Our target is an FeS cluster biogenesis domain-containing protein from Halothiobacillus. The site is a set of beta strands and nearby loops, which a 78-residue minibinder meets with strands of its own. Every structure and every effect on binding here comes from computation, with no experiment behind it.

The target: MNTLIDTAVKQAELRAQNLPTDERLKITPAAASHILRTLADQQNALGLRVGVAKSGCSGFGYVMDFAQSVAPNDFVFVTQTPSGEGVLVVCDESSFAMLKGSTLDYVVNGLSRLLQFSNPNVVDSCGCGESFTVKEENPIHV

The starting binder, our first baseline: SRLLRLAFRRSLREVRRWRRRLARRGINARLEGAIARRTSKGRAEVNFQVDYRDANGRAKIRLFQFHVNLRALLHAHQ

Structure prediction before any mutation:
Amino acid sequence: MNTLIDTAVKQAELRAQNLPTDERLKITPAAASHILRTLADQQNALGLRVGVAKSGCSGFGYVMDFAQSVAPNDFVFVTQTPSGEGVLVVCDESSFAMLKGSTLDYVVNGLSRLLQFSNPNVVDSCGCGESFTVKEENPIHV
Amino acid sequence: SRLLRLAFRRSLREVRRWRRRLARRGINARLEGAIARRTSKGRAEVNFQVDYRDANGRAKIRLFQFHVNLRALLHAHQ
Repeated sequence: MNTLIDTAVKQAELRAQNLPTDERLKITPAAASHILRTLADQQNALGLRVGVAKSGCSGFGYVMDFAQSVAPNDFVFVTQTPSGEGVLVVCDESSFAMLKGSTLDYVVNGLSRLLQFSNPNVVDSCGCGESFTVKEENPIHV
Repeated sequence: SRLLRLAFRRSLREVRRWRRRLARRGINARLEGAIARRTSKGRAEVNFQVDYRDANGRAKIRLFQFHVNLRALLHAHQ
């Protein structure tokens, strides 16, 4: 029944639209294109789910997966590829607290090409590094 | 720089540990890219992208981002 899914998506979109513009999660068109290419074989996905997993005291990981559903306190951000294709990005409330104002980009540096999150406000404001290790995957797919 | 390379190697060790855990479950994860850079005085950021397919053949992306205090790293390395 798509009606319940459509309602949940709309409500999550409205929650995101009520955020200050500088707190919203941003996805560049290049990142959107790369995500779509990576996810092209996935059926019935609403879009991309992004989240943060704590990894102790030396680093943290971003986890990305297909969003099959939207939870009551999720945010949904809509972005477009360079050709104008729409991409939904879903982020849970606790992950969003750590991701607010961040940009997901597709970065090229020499031979390396990867998706990367950045928060210019954190980098610009203090530069106080925290170290986290990568943790286990998002349990949604267990 | 030597410290940036050490930060990269320490971070890669963690990524390899995670990949080994997946390999024990029969999942072969591929390191698609890595970038290490200084972000401010005494700090570095090391980023990795790892792609894999789960047991059902569905594509997944894992991004790793390590924030490394290079002064602390130097002190601990001694």

## Mutant 1: positions 19 and 67

We begin with R19->M/H67->F. Binder R19, in the helix, has no lasting partner, while H67, on strand 3, rests against target E130. The pair is predicted to boost binding and becomes the baseline. The binder shifts and F67 meets target V122, a plausible hydrophobic match, though M19 could help without touching the target.

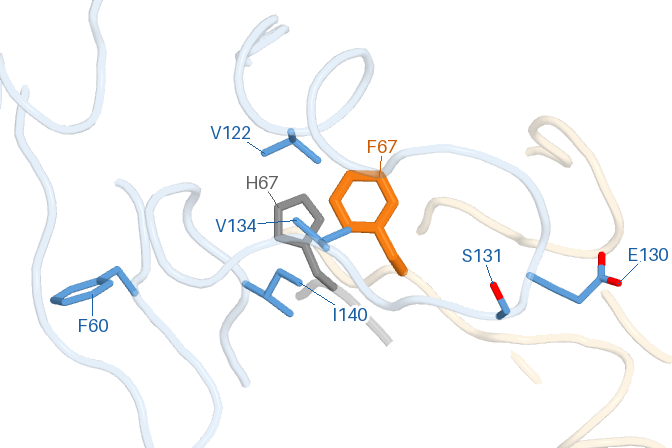
H67->F, old side chain gray and new orange, with target residues including V122 and E130 in blue. These views use one predicted model apiece and draw its polar contacts as dashes; the description keeps to bonds found in a majority of the models.

## Mutant 2: positions 58 and 67

R58->L/F67->G removes that ring from target V122, along with an arginine that grazes target Q68. Predicted affinity is about the same, so the baseline stays. G67 only brushes target S58, but binder Q65 gains contact with target F117. The ring appears dispensable.

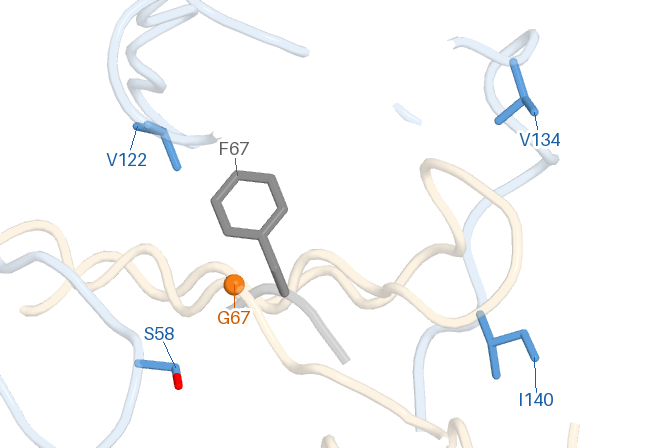
F67->G with target S58 and V122.

## Mutant 3: positions 47 and 65

N47->Y/Q65->F replaces two amides. N47 hydrogen-bonds to target Q116, and Q65 to the backbone of target F117. This mutant is predicted to bind far worse and is dropped. It has no reliable placement, so we can only suspect lost hydrogen bonds or crowding by the rings.

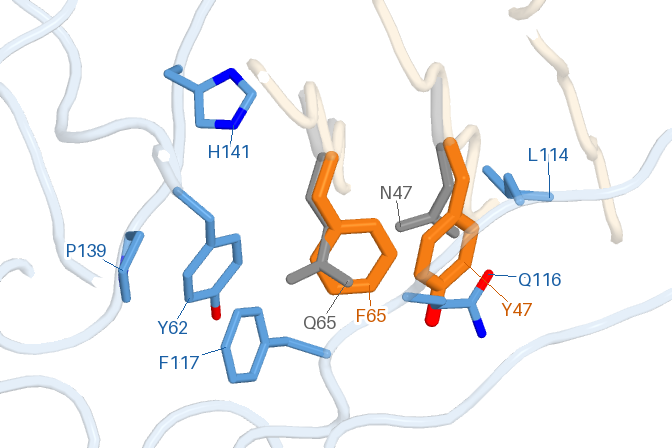
N47->Y/Q65->F laid onto the baseline's pose, with target Y62, Q116 and F117.

## Mutant 4: position 62

R62->F changes a strand 3 arginine lying against target V63. Predicted affinity is higher, and we keep the edit. F62 settles over target S55 and G61, and binder W18 now reaches S55 too. These small residues probably leave room for a flat ring to lie close to the backbone.

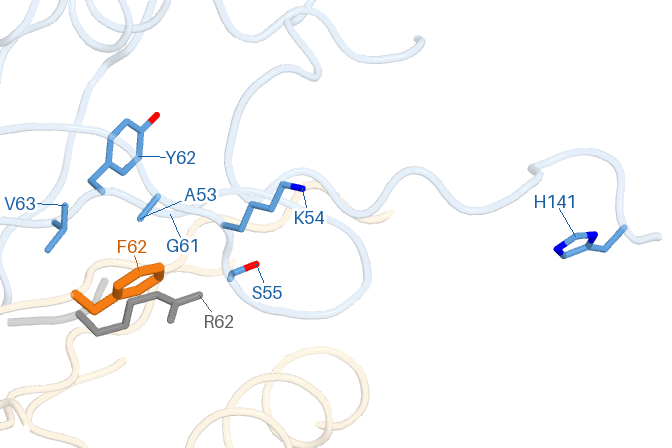
R62->F with target S55, G61 and V63.

## Mutant 5: positions 51 and 58

In D51->V/R58->E, both old residues make glancing contacts, D51 with target T38 and R58 with target Q42 and Q68. The pair is predicted to be harmless, without displacing the baseline. V51 leans on T38, but hydrogen bonds to target S112 and Q116 disappear, perhaps cancelling the gain.

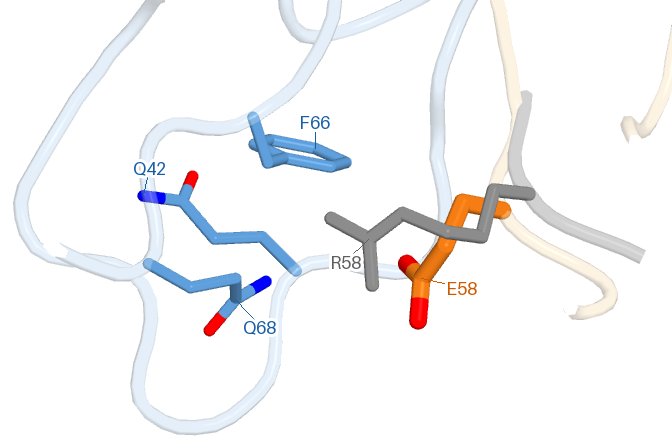
R58->E with target Q42, F66 and Q68.

## Mutant 6: positions 59 and 60

Now consider A59->T/K60->L. A59 touches target L39, and K60 forms a salt bridge with target D65. The edits are predicted to weaken binding, so we leave them. T59 meets target F66, while L60 stays beside D65 with no charge to offer, a likely cost.

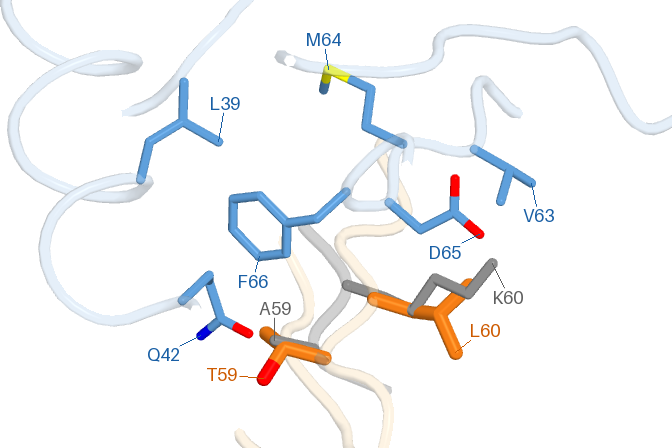
A59->T/K60->L with target L39, D65 and F66.

## Mutant 7: positions 14, 33 and 55

E14->R/G33->N/A55->R starts from little contact: only G33 skims the target, at R113 and L114. The trio is predicted to strengthen binding and joins the baseline. R14 hydrogen-bonds to the backbone of target C128, and N33 to that of target R113, while R55 stays free. The new bonds may explain the gain, though neither is tested alone.

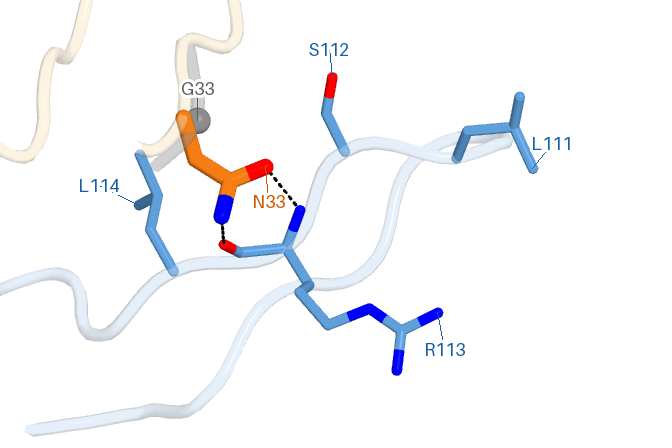
G33->N with target S112, R113 and L114.

## Mutant 8: positions 43 and 61

Next is R43->I/I61->Y. R43 makes a salt bridge with target D124, and I61 pairs backbones with target M64. Predicted affinity is lower, and the baseline stands. Y61 preserves the pairing and also reaches target F66, but I43 has no partner, which points to the missing salt bridge.

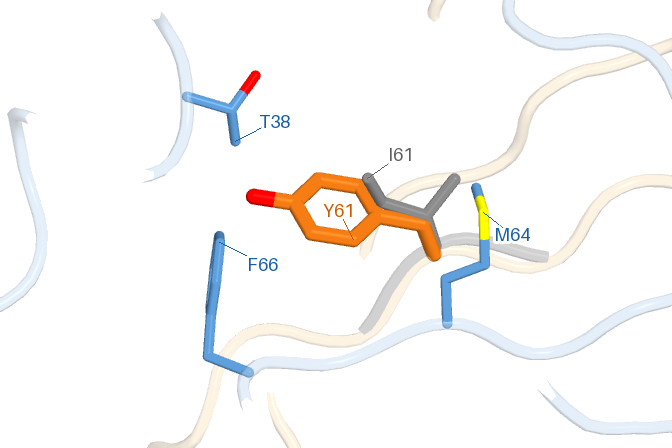
I61->Y with target T38, M64 and F66.

## Mutant 9: positions 43, 60 and 62

R43->H/K60->R/F62->Y alters the partners of target D124 and D65, plus the ring over target S55 and G61. It is predicted to diminish binding sharply and is discarded. R60 holds its salt bridge, but H43 loses D124, and binder Y62, W18 and F64 are all off S55. Both losses could contribute.

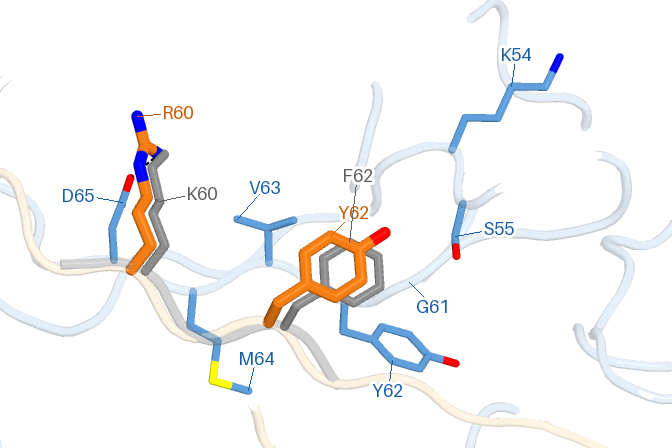
K60->R/F62->Y with target S55, G61, V63 and D65.

## Mutant 10: positions 61, 62 and 66

I61->R/F62->E/F66->M edits strand 3 where it meets target M64, then S55 and G61, then G129 and E130. The set is predicted to be very harmful, and we drop it. No dependable complex emerges, but two new charges plausibly suit this largely uncharged stretch poorly.

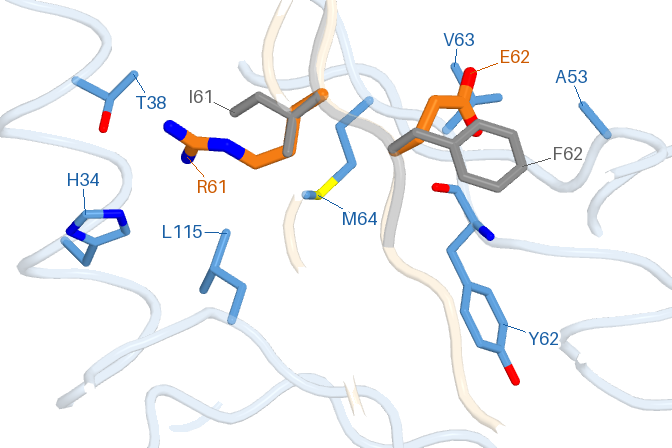
I61->R/F62->E laid onto the baseline's pose, with target Y62, V63 and M64.

## Mutant 11: positions 14, 33 and 64

Take R14->M/N33->H/F64->L. R14 and N33 bond to the target backbone at C128 and R113, and F64 covers target S55. Predicted affinity is much lower, so nothing carries forward. H33 retains its hydrogen bond, but M14 cannot, and both L64 and binder W18 lack the S55 contact. Those losses are the likelier causes.

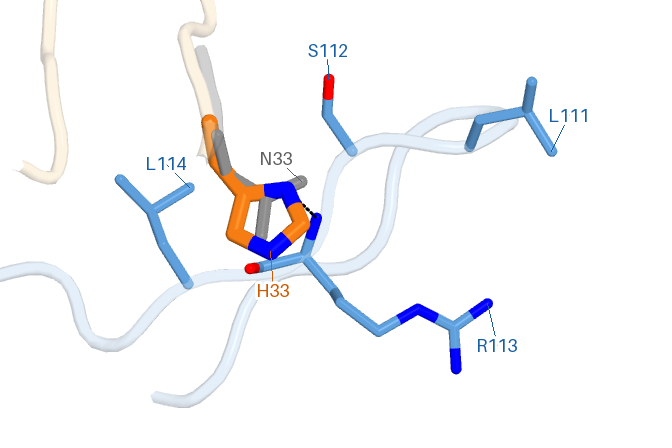
N33->H with target R113 and L114.

## Mutant 12: positions 34 and 47

A34->G/N47->D involves two hydrogen bonds, from the A34 backbone to target S112 and from N47 to target Q116. Predicted binding hardly changes, and we stay with the baseline. Both bonds vanish, leaving D47 against target L114 and G34 just grazing it. New contacts elsewhere, including binder Q49 bonding to target H34, may compensate.

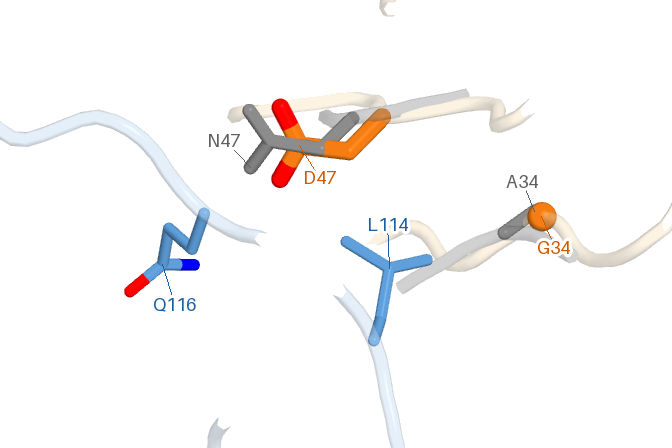
A34->G/N47->D with target L114 and Q116.

## Mutant 13: positions 11 and 67

S11->R/F67->H lengthens an unengaged helix residue and restores histidine where F67 meets target V122. The mutant is predicted to bind about equally well and is not adopted. R11 reaches target G129, while H67 only skirts V122. Again, phenylalanine seems optional here.

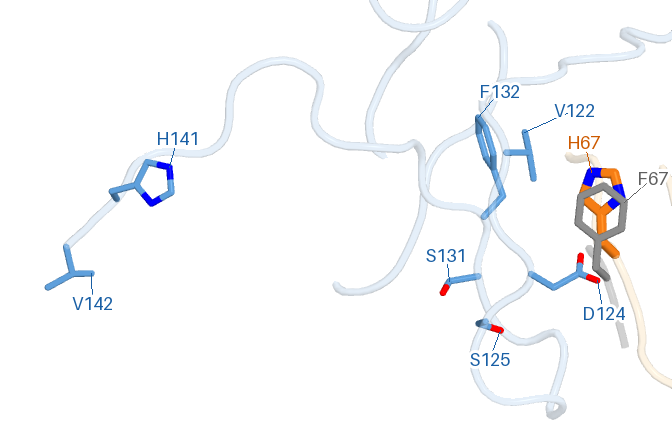
F67->H with target V122, D124 and F132.

## Mutant 14: positions 45 and 59

With E45->D/A59->S, we edit a glutamate faintly touching target Q116 and an alanine against target F66. The edits are predicted to be harmless, and the baseline remains. D45 has no stable contact and S59 keeps F66, so presumably little is at stake.

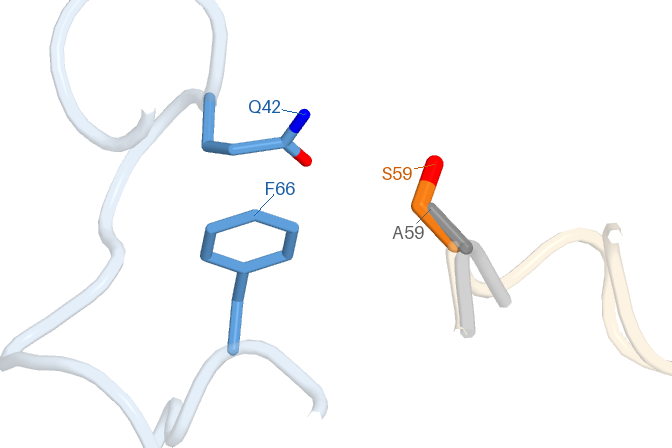
A59->S with target Q42 and F66.

## Mutant 15: positions 64 and 66

F64->D/F66->R puts charges in place of two binder rings, one on target S55 and one on target G129 and E130. This mutant is predicted to bind worse and is set aside. D64 scarcely reaches S55, R66 keeps only E130, and binder strand 1 loses contacts too. The rings may help seat the whole binder.

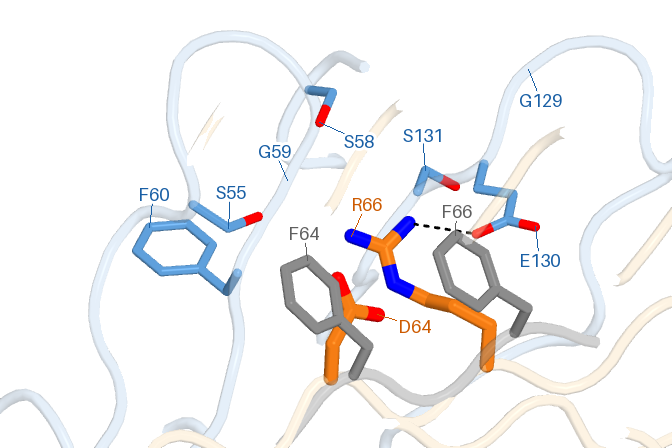
F64->D/F66->R with target S55, G129 and E130.

## Mutant 16: positions 35 and 63

I35->N/L63->F changes two aliphatic residues. I35 sits among target V107, N109, S112 and L114, and L63 among target Y62, M64, L115 and F117. The pair is predicted to weaken binding greatly and is dropped. Without a trustworthy structure, we can only infer that asparagine is too polar, phenylalanine too bulky, or both.

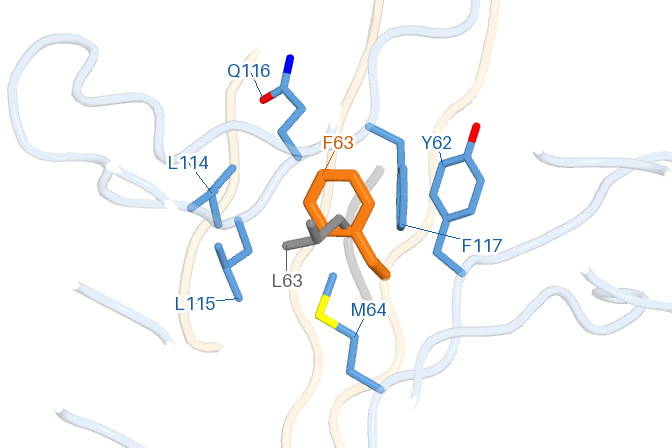
L63->F with target Y62, M64, L115 and F117.

## Mutant 17: positions 35, 47 and 62

I35->L/N47->H/F62->W edits that same isoleucine, the asparagine on target L114 and Q116, and the ring on target S55 and G61. The combination is predicted to be harmful and is not kept. W62 spreads onto target A53 and V63, but L35 loses target V107, and H47 loses L114 and the Q116 hydrogen bond. Since that bond has seemed expendable, the lost hydrophobic contacts or the larger ring are better suspects.

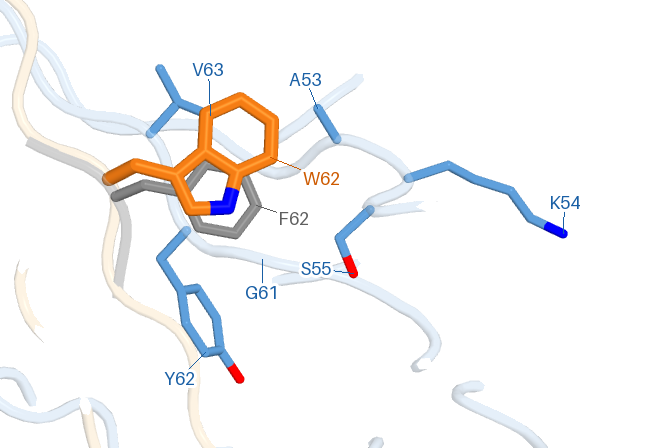
F62->W with target A53, S55, G61 and V63.

## What this target wants

The best design is mutant 7, which carries E14->R/R19->M/G33->N/A55->R/R62->F/H67->F and is predicted to bind far better than the start, with a confidently modelled interface.

Its sequence: SRLLRLAFRRSLRRVRRWMRRLARRGINARLENAIARRTSKGRAEVNFQVDYRDRNGRAKIFLFQFFVNLRALLHAHQ

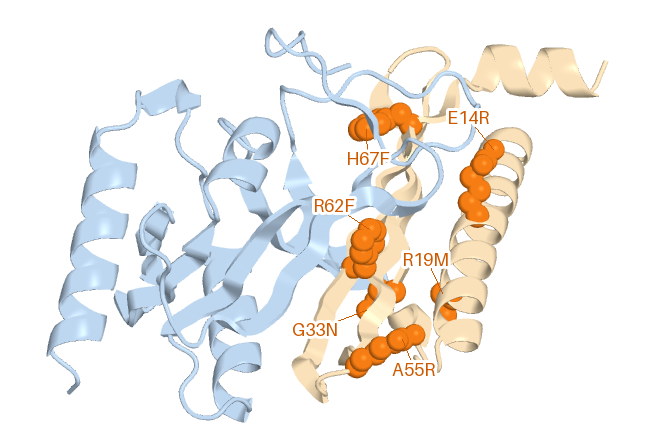
The final complex, target pale blue and binder pale orange, with side chains that differ from the start as orange spheres.

The predictions favor a binder whose strand 3 pairs backbones with target M64 and Y62, through I61 and L63. They favor phenylalanine at binder position 62, over target S55 and G61, the only edit shown to help by itself. Evidence from combined edits supports rings at binder positions 64 and 66, leucine at 63, and isoleucine at 35 against target V107 and L114.

Around this hydrophobic core, they favor binder R43 and K60 opposite target D124 and D65, and side chains at binder positions 14 and 33 that hydrogen-bond to the target's backbone. Binder positions 34, 45, 58 and 67 look more forgiving, and 47 accepts aspartate, although rings there appear only in mutants with lower predicted affinity. The changes they disfavor are removing the salt bridges, adding charge or polarity to the core, and enlarging its side chains.